The target was the YopX protein.

Target sequence: MREILFRGKCRKSGRWIYGDLLKHGENDYSIYEEGKAYSIPVREETIGQYIGFKDYDGNRIFEGDIIKVSRKSKCGFGDIYGLVVAEWDSKQRAFVLLPSDDYFDDIRMIAVVNNKYNNPDLYKEVIA

Starting antibody Fv, numbered sequentially along each chain: VH: DVQLQQSGAELVRPGASVKLSCKASGYTFTDYEMHWVKQTPVHGLEWIGAIDPEDGETAYSQKFKGKATKTADKSSSTAYMELRSLTSEDSAVYYCTIKKPGGDRLPYWGQGTLVTVSS VL: DIVMTQSPKSMSMSVGERVTLSCKASENVLYYVSWYQQKPEQSPKLLIYGDSKRFTGVPDRFTGSGSATDFTLTLSSVQAEDLADYYCGQIKSLPYTFGAGTKLELK

Computed backbone of the complex, before any changes:
Amino acid sequence: MREILFRGKCRKSGRWIYGDLLKHGENDYSIYEEGKAYSIPVREETIGQYIGFKDYDGNRIFEGDIIKVSRKSKCGFGDIYGLVVAEWDSKQRAFVLLPSDDYFDDIRMIAVVNNKYNNPDLYKEVIA
Amino acid sequence: DVQLQQSGAELVRPGASVKLSCKASGYTFTDYEMHWVKQTPVHGLEWIGAIDPEDGETAYSQKFKGKATKTADKSSSTAYMELRSLTSEDSAVYYCTIKKPGGDRLPYWGQGTLVTVSS
Amino acid sequence: DIVMTQSPKSMSMSVGERVTLSCKASENVLYYVSWYQQKPEQSPKLLIYGDSKRFTGVPDRFTGSGSATDFTLTLSSVQAEDLADYYCGQIKSLPYTFGAGTKLELK
């Protein structure tokens, strides 16, 4: 069974909360952190799922993460580098890397460098 | 434990050639690029070039094209750099260091090889 | 080639002081800046990579910060063992390039 994890920002503190997502009702979500006996209310717009891949440092990649990526150059030594954002694509019903048209197998996910909620300016730059 | 063991110091005459070695252990040799860096007091750290041991592809800084030639021996997990037509400007400490393809760091460096070109 | 410009050239400090070293890149280096420590007669040792990530075993007092073209290395409380040369470098584009270094000395 693939690992299922969510994150969201704590409503009060803005700290990222990771764990099991619970929906209590319309616009009412919380996350249970591992080892906690209680859940923490989270900001609905910040909720994202673990996409099933880790970067080179072993960090889990979540929806909304901005990721440093590379692909091997087809001509000579080295790699081609770029930034992408992990997103859910409702039309494809899959996680995708924007603005890249690459599939996950064709690309190396080097490092999570930020996310669209903590750095919306960088996010706008990447998807433009 | 990753280790890069470089060959010993060289004292050579102008016009000669020298072949430096970097023996790798503690990792799969073909999984990492081998990079070479020159250090002098005047110019500091200068990247010379690299070889990918898996496919033999090389890259060289424009400054070092024609000066340096890189090879790798998969069976001995050893990378080599030959410097030719030596002048006093080639006197330096030479380091090997490794990088994963696409990686963002040079995490391990050899101990360095001192090359002295004397008149 | 991307030029990496470090300042200051040298700096004298007392143990326990806060130190900030500067590095400027001539163009955006997309999270491919590293900081290295080099002690006399030793090879460079990686301290910081990806602009701000600490390499394994590097003490918390070392902090990398900055983005795009302007980067700093901060030592929150200098220790005697931190006296060394410090280099920034970029590995975004070939040829990889390094700053000229900053020498950190004890008063």
């Amino acid at each position: 069974m693939r690992e299922i994890l969510f994150r969201g920002k704590c409503r009060k503190s803005g700290r990222w909360i990771y764990g099991d997502l619970l929906k209590h009702g319309e616009n009412d979500y919380s996350i249970y952190e591992e080892g906690k006996a209680y859940s923490i209310p989270v900001r609905e717009e910040t909720i994202g799922q673990y996409i099933g891949f880790k970067d080179y440092d072993g960090n889990r990649i979540f929806e909304g993460d901005i990721i440093k990526v590379s692909r091997k150059s087809k001509c000579g030594f080295g790699d081609i580098y770029g930034l992408v954002v992990a997103e859910w694509d409702s039309k494809q019903r899959a996680f995708v890397l924007l603005p890249s048209d690459d599939y996950f197998d064709d690309i190396r996910m080097i490092a999570v460098v930020n996310n669209k909620y903590n750095n919306p300016d960088l996010y706008k730059e990447v998807i433009a | 434990d990753v280790q890069l063991q470089q060959s010993g110091a060289e004292l050579v005459r102008p016009g000669a050639s020298v072949k430096l070695s970097c023996k790798a252990s503690g990792y799969t040799f073909t999984d990492y690029e081998m990079h070479w860096v020159k250090q002098t007091p005047v110019h500091g750290l200068e990247w010379i070039g690299a070889i990918d041991p898996e496919d033999g592809e090389t890259a060289y800084s424009q400054k070092f094209k024609g000066k340096a030639t890189k090879t790798a021996d998969k069976s001995s997990s050893t990378a080599y750099m030959e410097l030719r037509s030596l002048t006093s400007e080639d006197s330096a400490v030479y380091y090997c260091t490794i990088k994963k393809p696409g990686g963002d760091r040079l995490p391990y460096w050899g101990q360095g090889t001192l090359v002295t070109v004397s008149s | 080639d991307i030029v990496m410009t470090q300042s200051p050239k040298s700096m004298s400090m007392s143990v326990g002081e806060r130190v900030t070293l500067s590095c400027k890149a001539s163009e955006n280096v997309l999270y491919y800046v590293s900081w290295y420590q080099q002690k006399p007669e030793q090879s460079p040792k990686l301290l910081i990579y990806g602009d701000s990530k600490r390499f394994t075993g590097v003490p918390d007092r070392f902090t990398g910060s900055g983005s795009a073209t302007d980067f700093t290395l901060t030592l929150s409380s200098v220790q005697a063992e931190d006296l060394a040369d410090y280099y920034c470098g970029q590995i975004k584009s070939l040829p990889y390039t390094f700053g000229a270094g900053t020498k950190l000395e004890l008063k």

All structures and binding outcomes were predicted from modeled interfaces rather than measured.

The first variant, G to F at heavy-chain position 102, scored far below the starting design, which remained the template. This CDR-H3 glycine had hydrogen-bonded through its backbone to target D79, whereas the phenylalanine variant could not be placed reliably. In this setting, the loop may have been unable to accommodate a bulky ring.

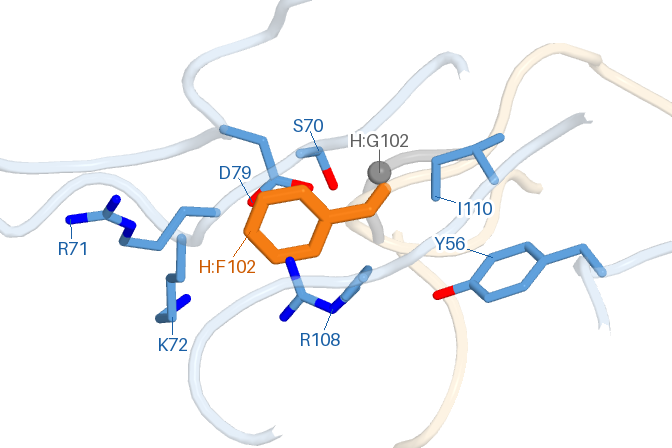
Heavy-chain G102F is laid onto the earlier design's pose near target Y56, D79 and R108, with the old side chain gray, the new one orange and target residues blue. In every panel, a dashed line is a polar contact in that particular model; the discussion ignores those that don't recur across predictions.

Changing P to R at heavy-chain position 101 was predicted to be neutral and was not kept. The proline had only grazed target Y56, D79 and R108. Arginine made a backbone hydrogen bond to Y56 and lay against R108, but its positive charge sat near target K72 and R108, so repulsion may have canceled the gain.

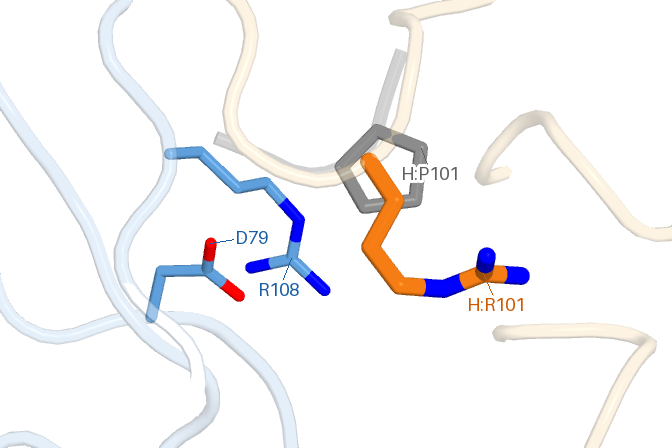
Heavy-chain P101R is shown with target D79 and R108.

Predicted affinity decreased sharply with D to S at heavy-chain position 104. The aspartate had rested against target K68 and I110 and formed a salt bridge with the lysine. With serine, the binding mode became uncertain, suggesting that a small, uncharged hydroxyl could not replace that charge pairing.

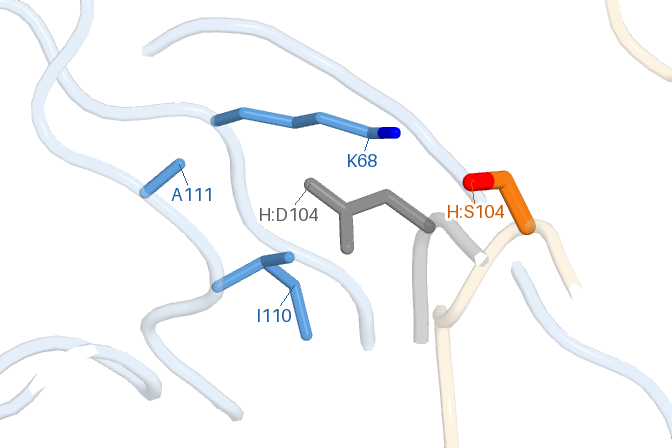
Heavy-chain D104S is shown with target K68, I110 and A111.

G to I at light-chain position 50 was predicted to be strongly deleterious. This CDR-L2 glycine had made only marginal contact with target K68, and the variant yielded no dependable model of the complex. A branched side chain may have crowded the lysine and its binding partners.

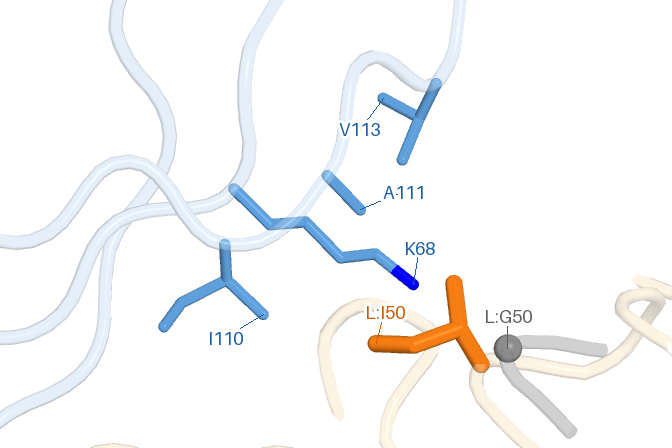
Light-chain G50I appears beside target K68, I110, A111 and V113.

The variant with Y to W at light-chain position 31 scored level with the template and was set aside. In CDR-L1, tryptophan preserved the backbone hydrogen bond to target K68 and the packing against K68 and V113, but not the tyrosine's contacts with target L83 and L122. Elsewhere, gains such as a salt bridge from heavy-chain E57 to target K72 appeared to offset losses, including heavy-chain H35 and D52 packing against target F77.

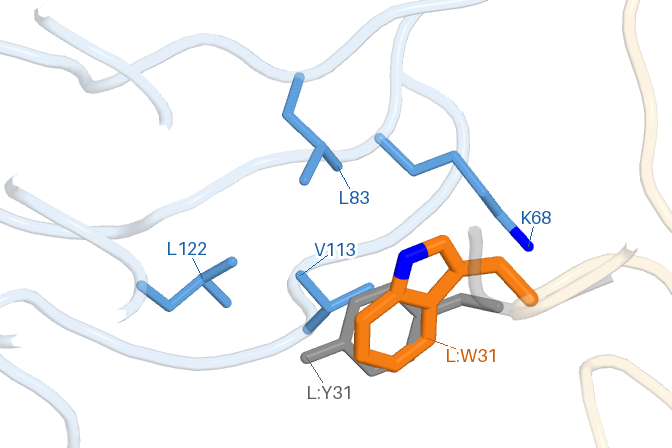
Light-chain Y31W is shown with target K68, L83, V113 and L122.

With Y to R at light-chain position 96, the antibody was predicted to bind more weakly. The CDR-L3 tyrosine had only brushed target Y81, and the arginine's placement was uncertain. So faint a contact did not explain the decline, although the ring may have supported the neighboring loops.

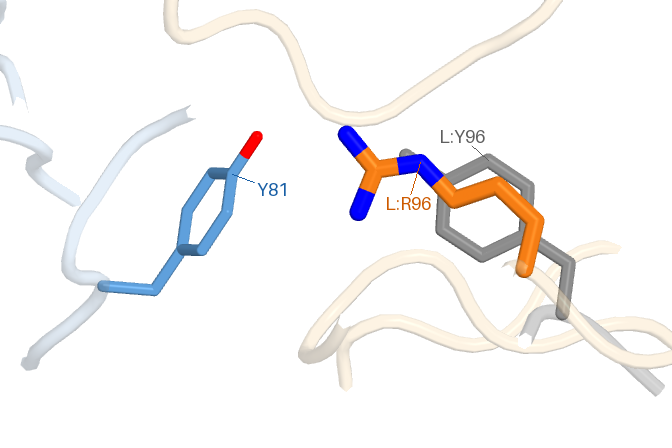
Light-chain Y96R appears beside target Y81.

V to L at light-chain position 33 was predicted to be beneficial, and this variant became the template. Neither residue made sustained contact with the target. Elsewhere, heavy-chain E57 gained a salt bridge to target K72 and heavy-chain P101 settled against target R108, while light-chain Y31 lost contact with target L122 and light-chain K53 lost its hydrogen bond to the target V112 backbone. The benefit was probably indirect, perhaps arising from repacking beneath CDR-L1.

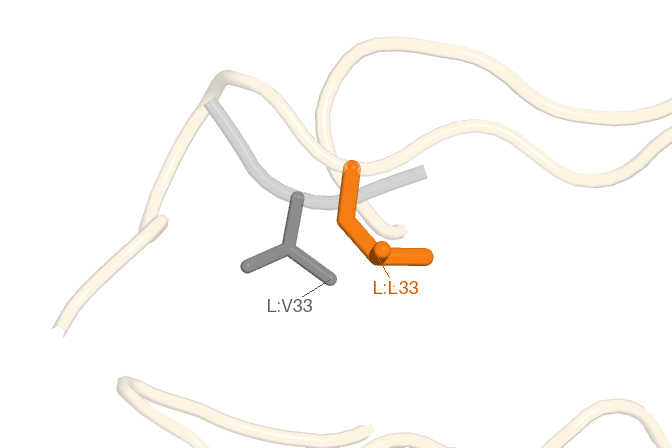
Light-chain V33L is shown with no target residue close enough to be drawn.

On this template, G to F at heavy-chain position 102 was again predicted to bind far worse. Here the glycine had made only glancing contact with target Y56, S70, D79, Y81, R108 and I110, yet replacing it left no reliable binding mode. This pointed to a problem of space or loop shape more than to the loss of a particular bond.

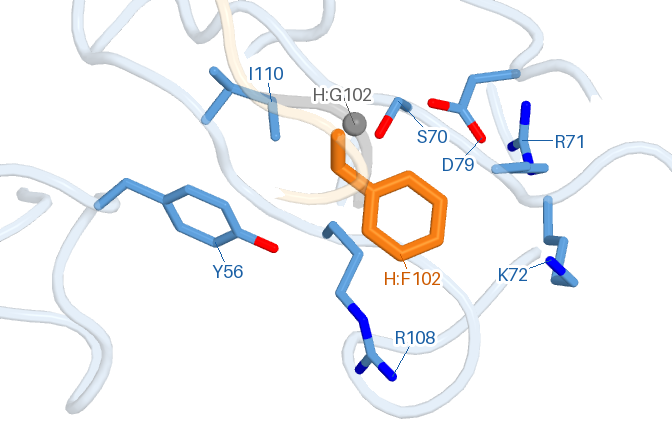
Heavy-chain G102F is shown among target Y56, S70, D79, R108 and I110.

Predicted affinity increased with Y to L at light-chain position 32, and the mutation was carried forward. Leucine sat against target K68 and Y81, as tyrosine had. Heavy-chain K99 gained a salt bridge to target D79 and a hydrogen bond to target Y81, and the heavy-chain G102 backbone bonded to target S70. Heavy-chain D52 and D55 gave up their salt bridges to target K72, and D52 also left target F77. The smaller side chain may have let CDR-H3 seat better, outweighing these CDR-H2 losses.

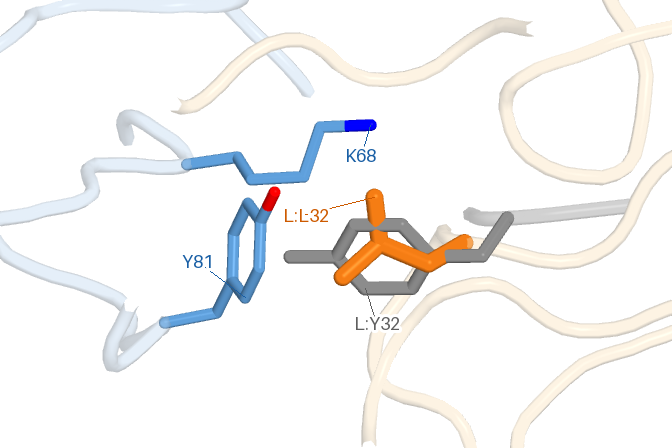
Light-chain Y32L appears with target K68 and Y81.

With both leucines present, G to F at heavy-chain position 102 scored about the same as the template and was not adopted. Glycine had made backbone hydrogen bonds to target S70 and D79. Phenylalanine kept the D79 bond and packed against target Y56, S70, R71, K72 and R108, while the losses included the heavy-chain E57 salt bridge to K72. The light-chain position 32 mutation had apparently made the ring tolerable without making it useful.

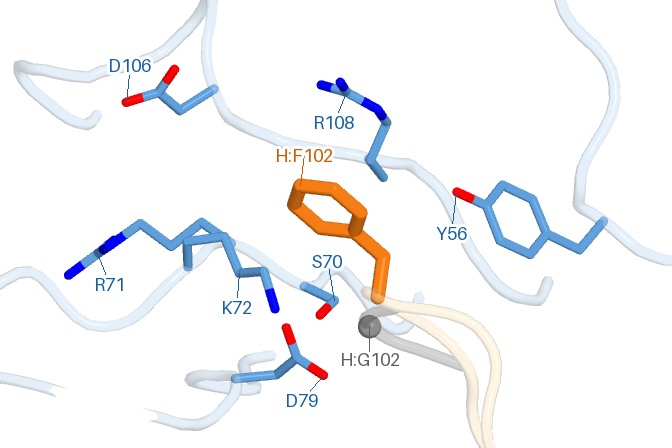
Heavy-chain G102F is shown among target Y56, S70, R71, K72, D79 and R108.

The variant with G to S at heavy-chain position 103 was predicted to bind more tightly and became the template. Serine retained the glycine's backbone hydrogen bond to target Y81 and added packing against target Y56, which heavy-chain K100 relinquished. Light-chain Y49 also gained packing against target D57. The small side chain plausibly filled space beside Y56 and reduced the loop's flexibility.

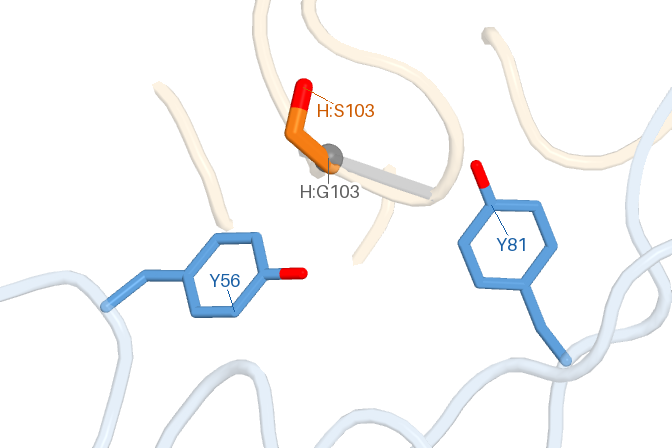
Heavy-chain G103S appears with target Y56 and Y81.

I to P at light-chain position 91 left predicted affinity essentially unchanged, so the template was retained. Both residues only skimmed target Y81. Nearby in CDR-L3, light-chain L94 came to rest against target F77, with no evident benefit.

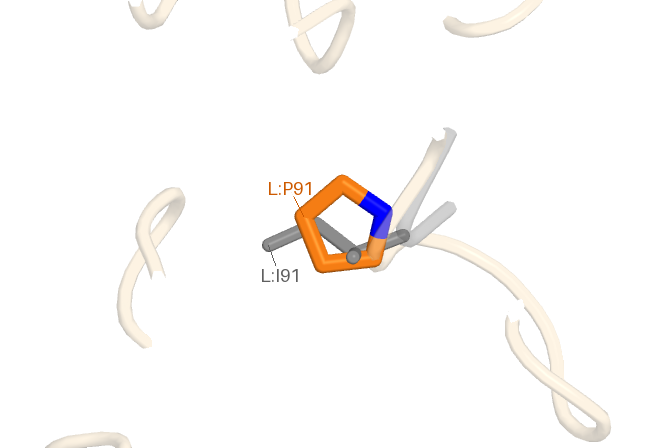
Light-chain I91P is shown without target residues, none being near enough to draw.

D to I at heavy-chain position 55 was predicted to be neutral and was not kept. The aspartate had already lost its salt bridge to target K72, and isoleucine formed no lasting contact either, which probably explained why removing the charge mattered little.

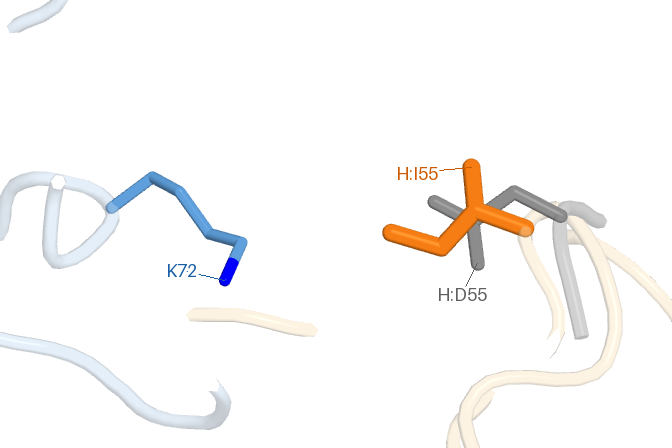
Heavy-chain D55I appears beside target K72.

The mutation T to N at heavy-chain position 58 scored on a par with the template, which stayed in place. Both small polar residues made only slight contact with target F77, consistent with a peripheral role for this CDR-H2 side chain.

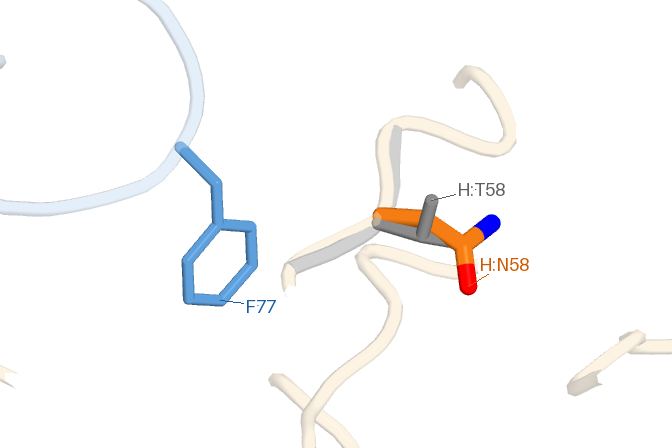
Heavy-chain T58N is shown with target F77.

Introduced next to the new serine, G to F at heavy-chain position 102 was predicted to be neutral and was not retained. Phenylalanine preserved the glycine's backbone hydrogen bonds to target S70 and D79 and lay against target S70, R71, K72 and R108. Heavy-chain E33 replaced E57 as the salt-bridge partner of K72, and heavy-chain K100 and R105 gained packing against target Y56. However, heavy-chain H35 and E57 lost packing against target F77 and G76, respectively, so the ring seemed mainly to redistribute contacts.

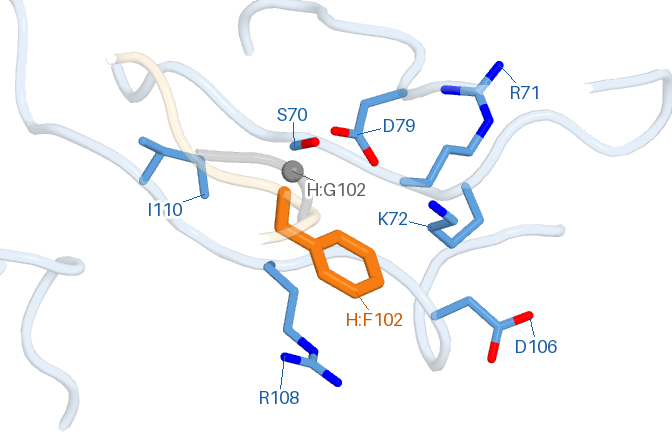
Heavy-chain G102F is shown among target S70, R71, K72, D79 and R108.

The best design combined V to L at light-chain position 33, Y to L at light-chain position 32 and G to S at heavy-chain position 103. It was predicted to bind far better than the starting antibody, and its interface was modeled with confidence.

Final design: VH: DVQLQQSGAELVRPGASVKLSCKASGYTFTDYEMHWVKQTPVHGLEWIGAIDPEDGETAYSQKFKGKATKTADKSSSTAYMELRSLTSEDSAVYYCTIKKPGSDRLPYWGQGTLVTVSS VL: DIVMTQSPKSMSMSVGERVTLSCKASENVLYLLSWYQQKPEQSPKLLIYGDSKRFTGVPDRFTGSGSATDFTLTLSSVQAEDLADYYCGQIKSLPYTFGAGTKLELK

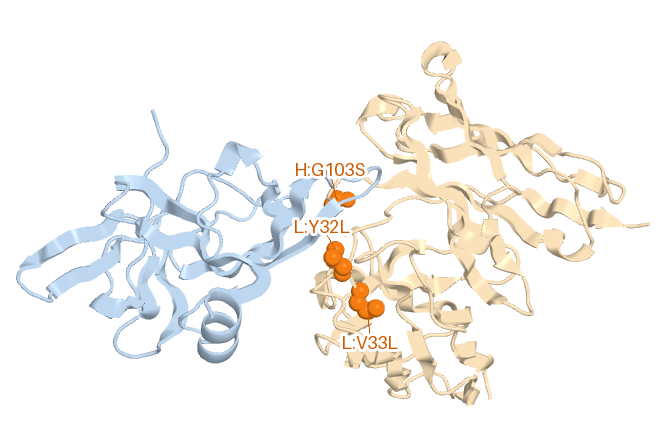
The whole final complex is shown with the target pale blue, the antibody pale orange and side chains that differ from the start as orange spheres.

Overall, the predictions favored a CDR-H3 with charges complementary to the target: acidic heavy-chain D104 against target K68, and basic heavy-chain K99 and R105 against target D79 and D57, respectively. Between them, small residues sufficed, with the heavy-chain G102 backbone bonding to target S70 and D79, and heavy-chain S103 engaging target Y56 and Y81. In CDR-L1, leucine was preferred at light-chain position 32, against target K68 and Y81, and at the noncontacting position 33. Either tyrosine or tryptophan served at light-chain position 31, against target K68 and V113.

Other modeled contacts came from positions that were never mutated, so their ideal side chains remained unknown. Heavy-chain E33, H35, A50, E57 and A59 surrounded target F77, with E57 also pairing with target K72. Light-chain L30 covered target Y81, G82 and L83, and light-chain Y49 and K53 held target D57.

The predictions disfavored trading the acid at heavy-chain position 104 for serine, adding isoleucine's bulk at light-chain position 50 and replacing the ring at light-chain position 96 with arginine. Arginine at heavy-chain position 101, near basic target residues, offered no advantage, and phenylalanine at heavy-chain position 102 ranged from strongly deleterious to neutral, even when it added contacts.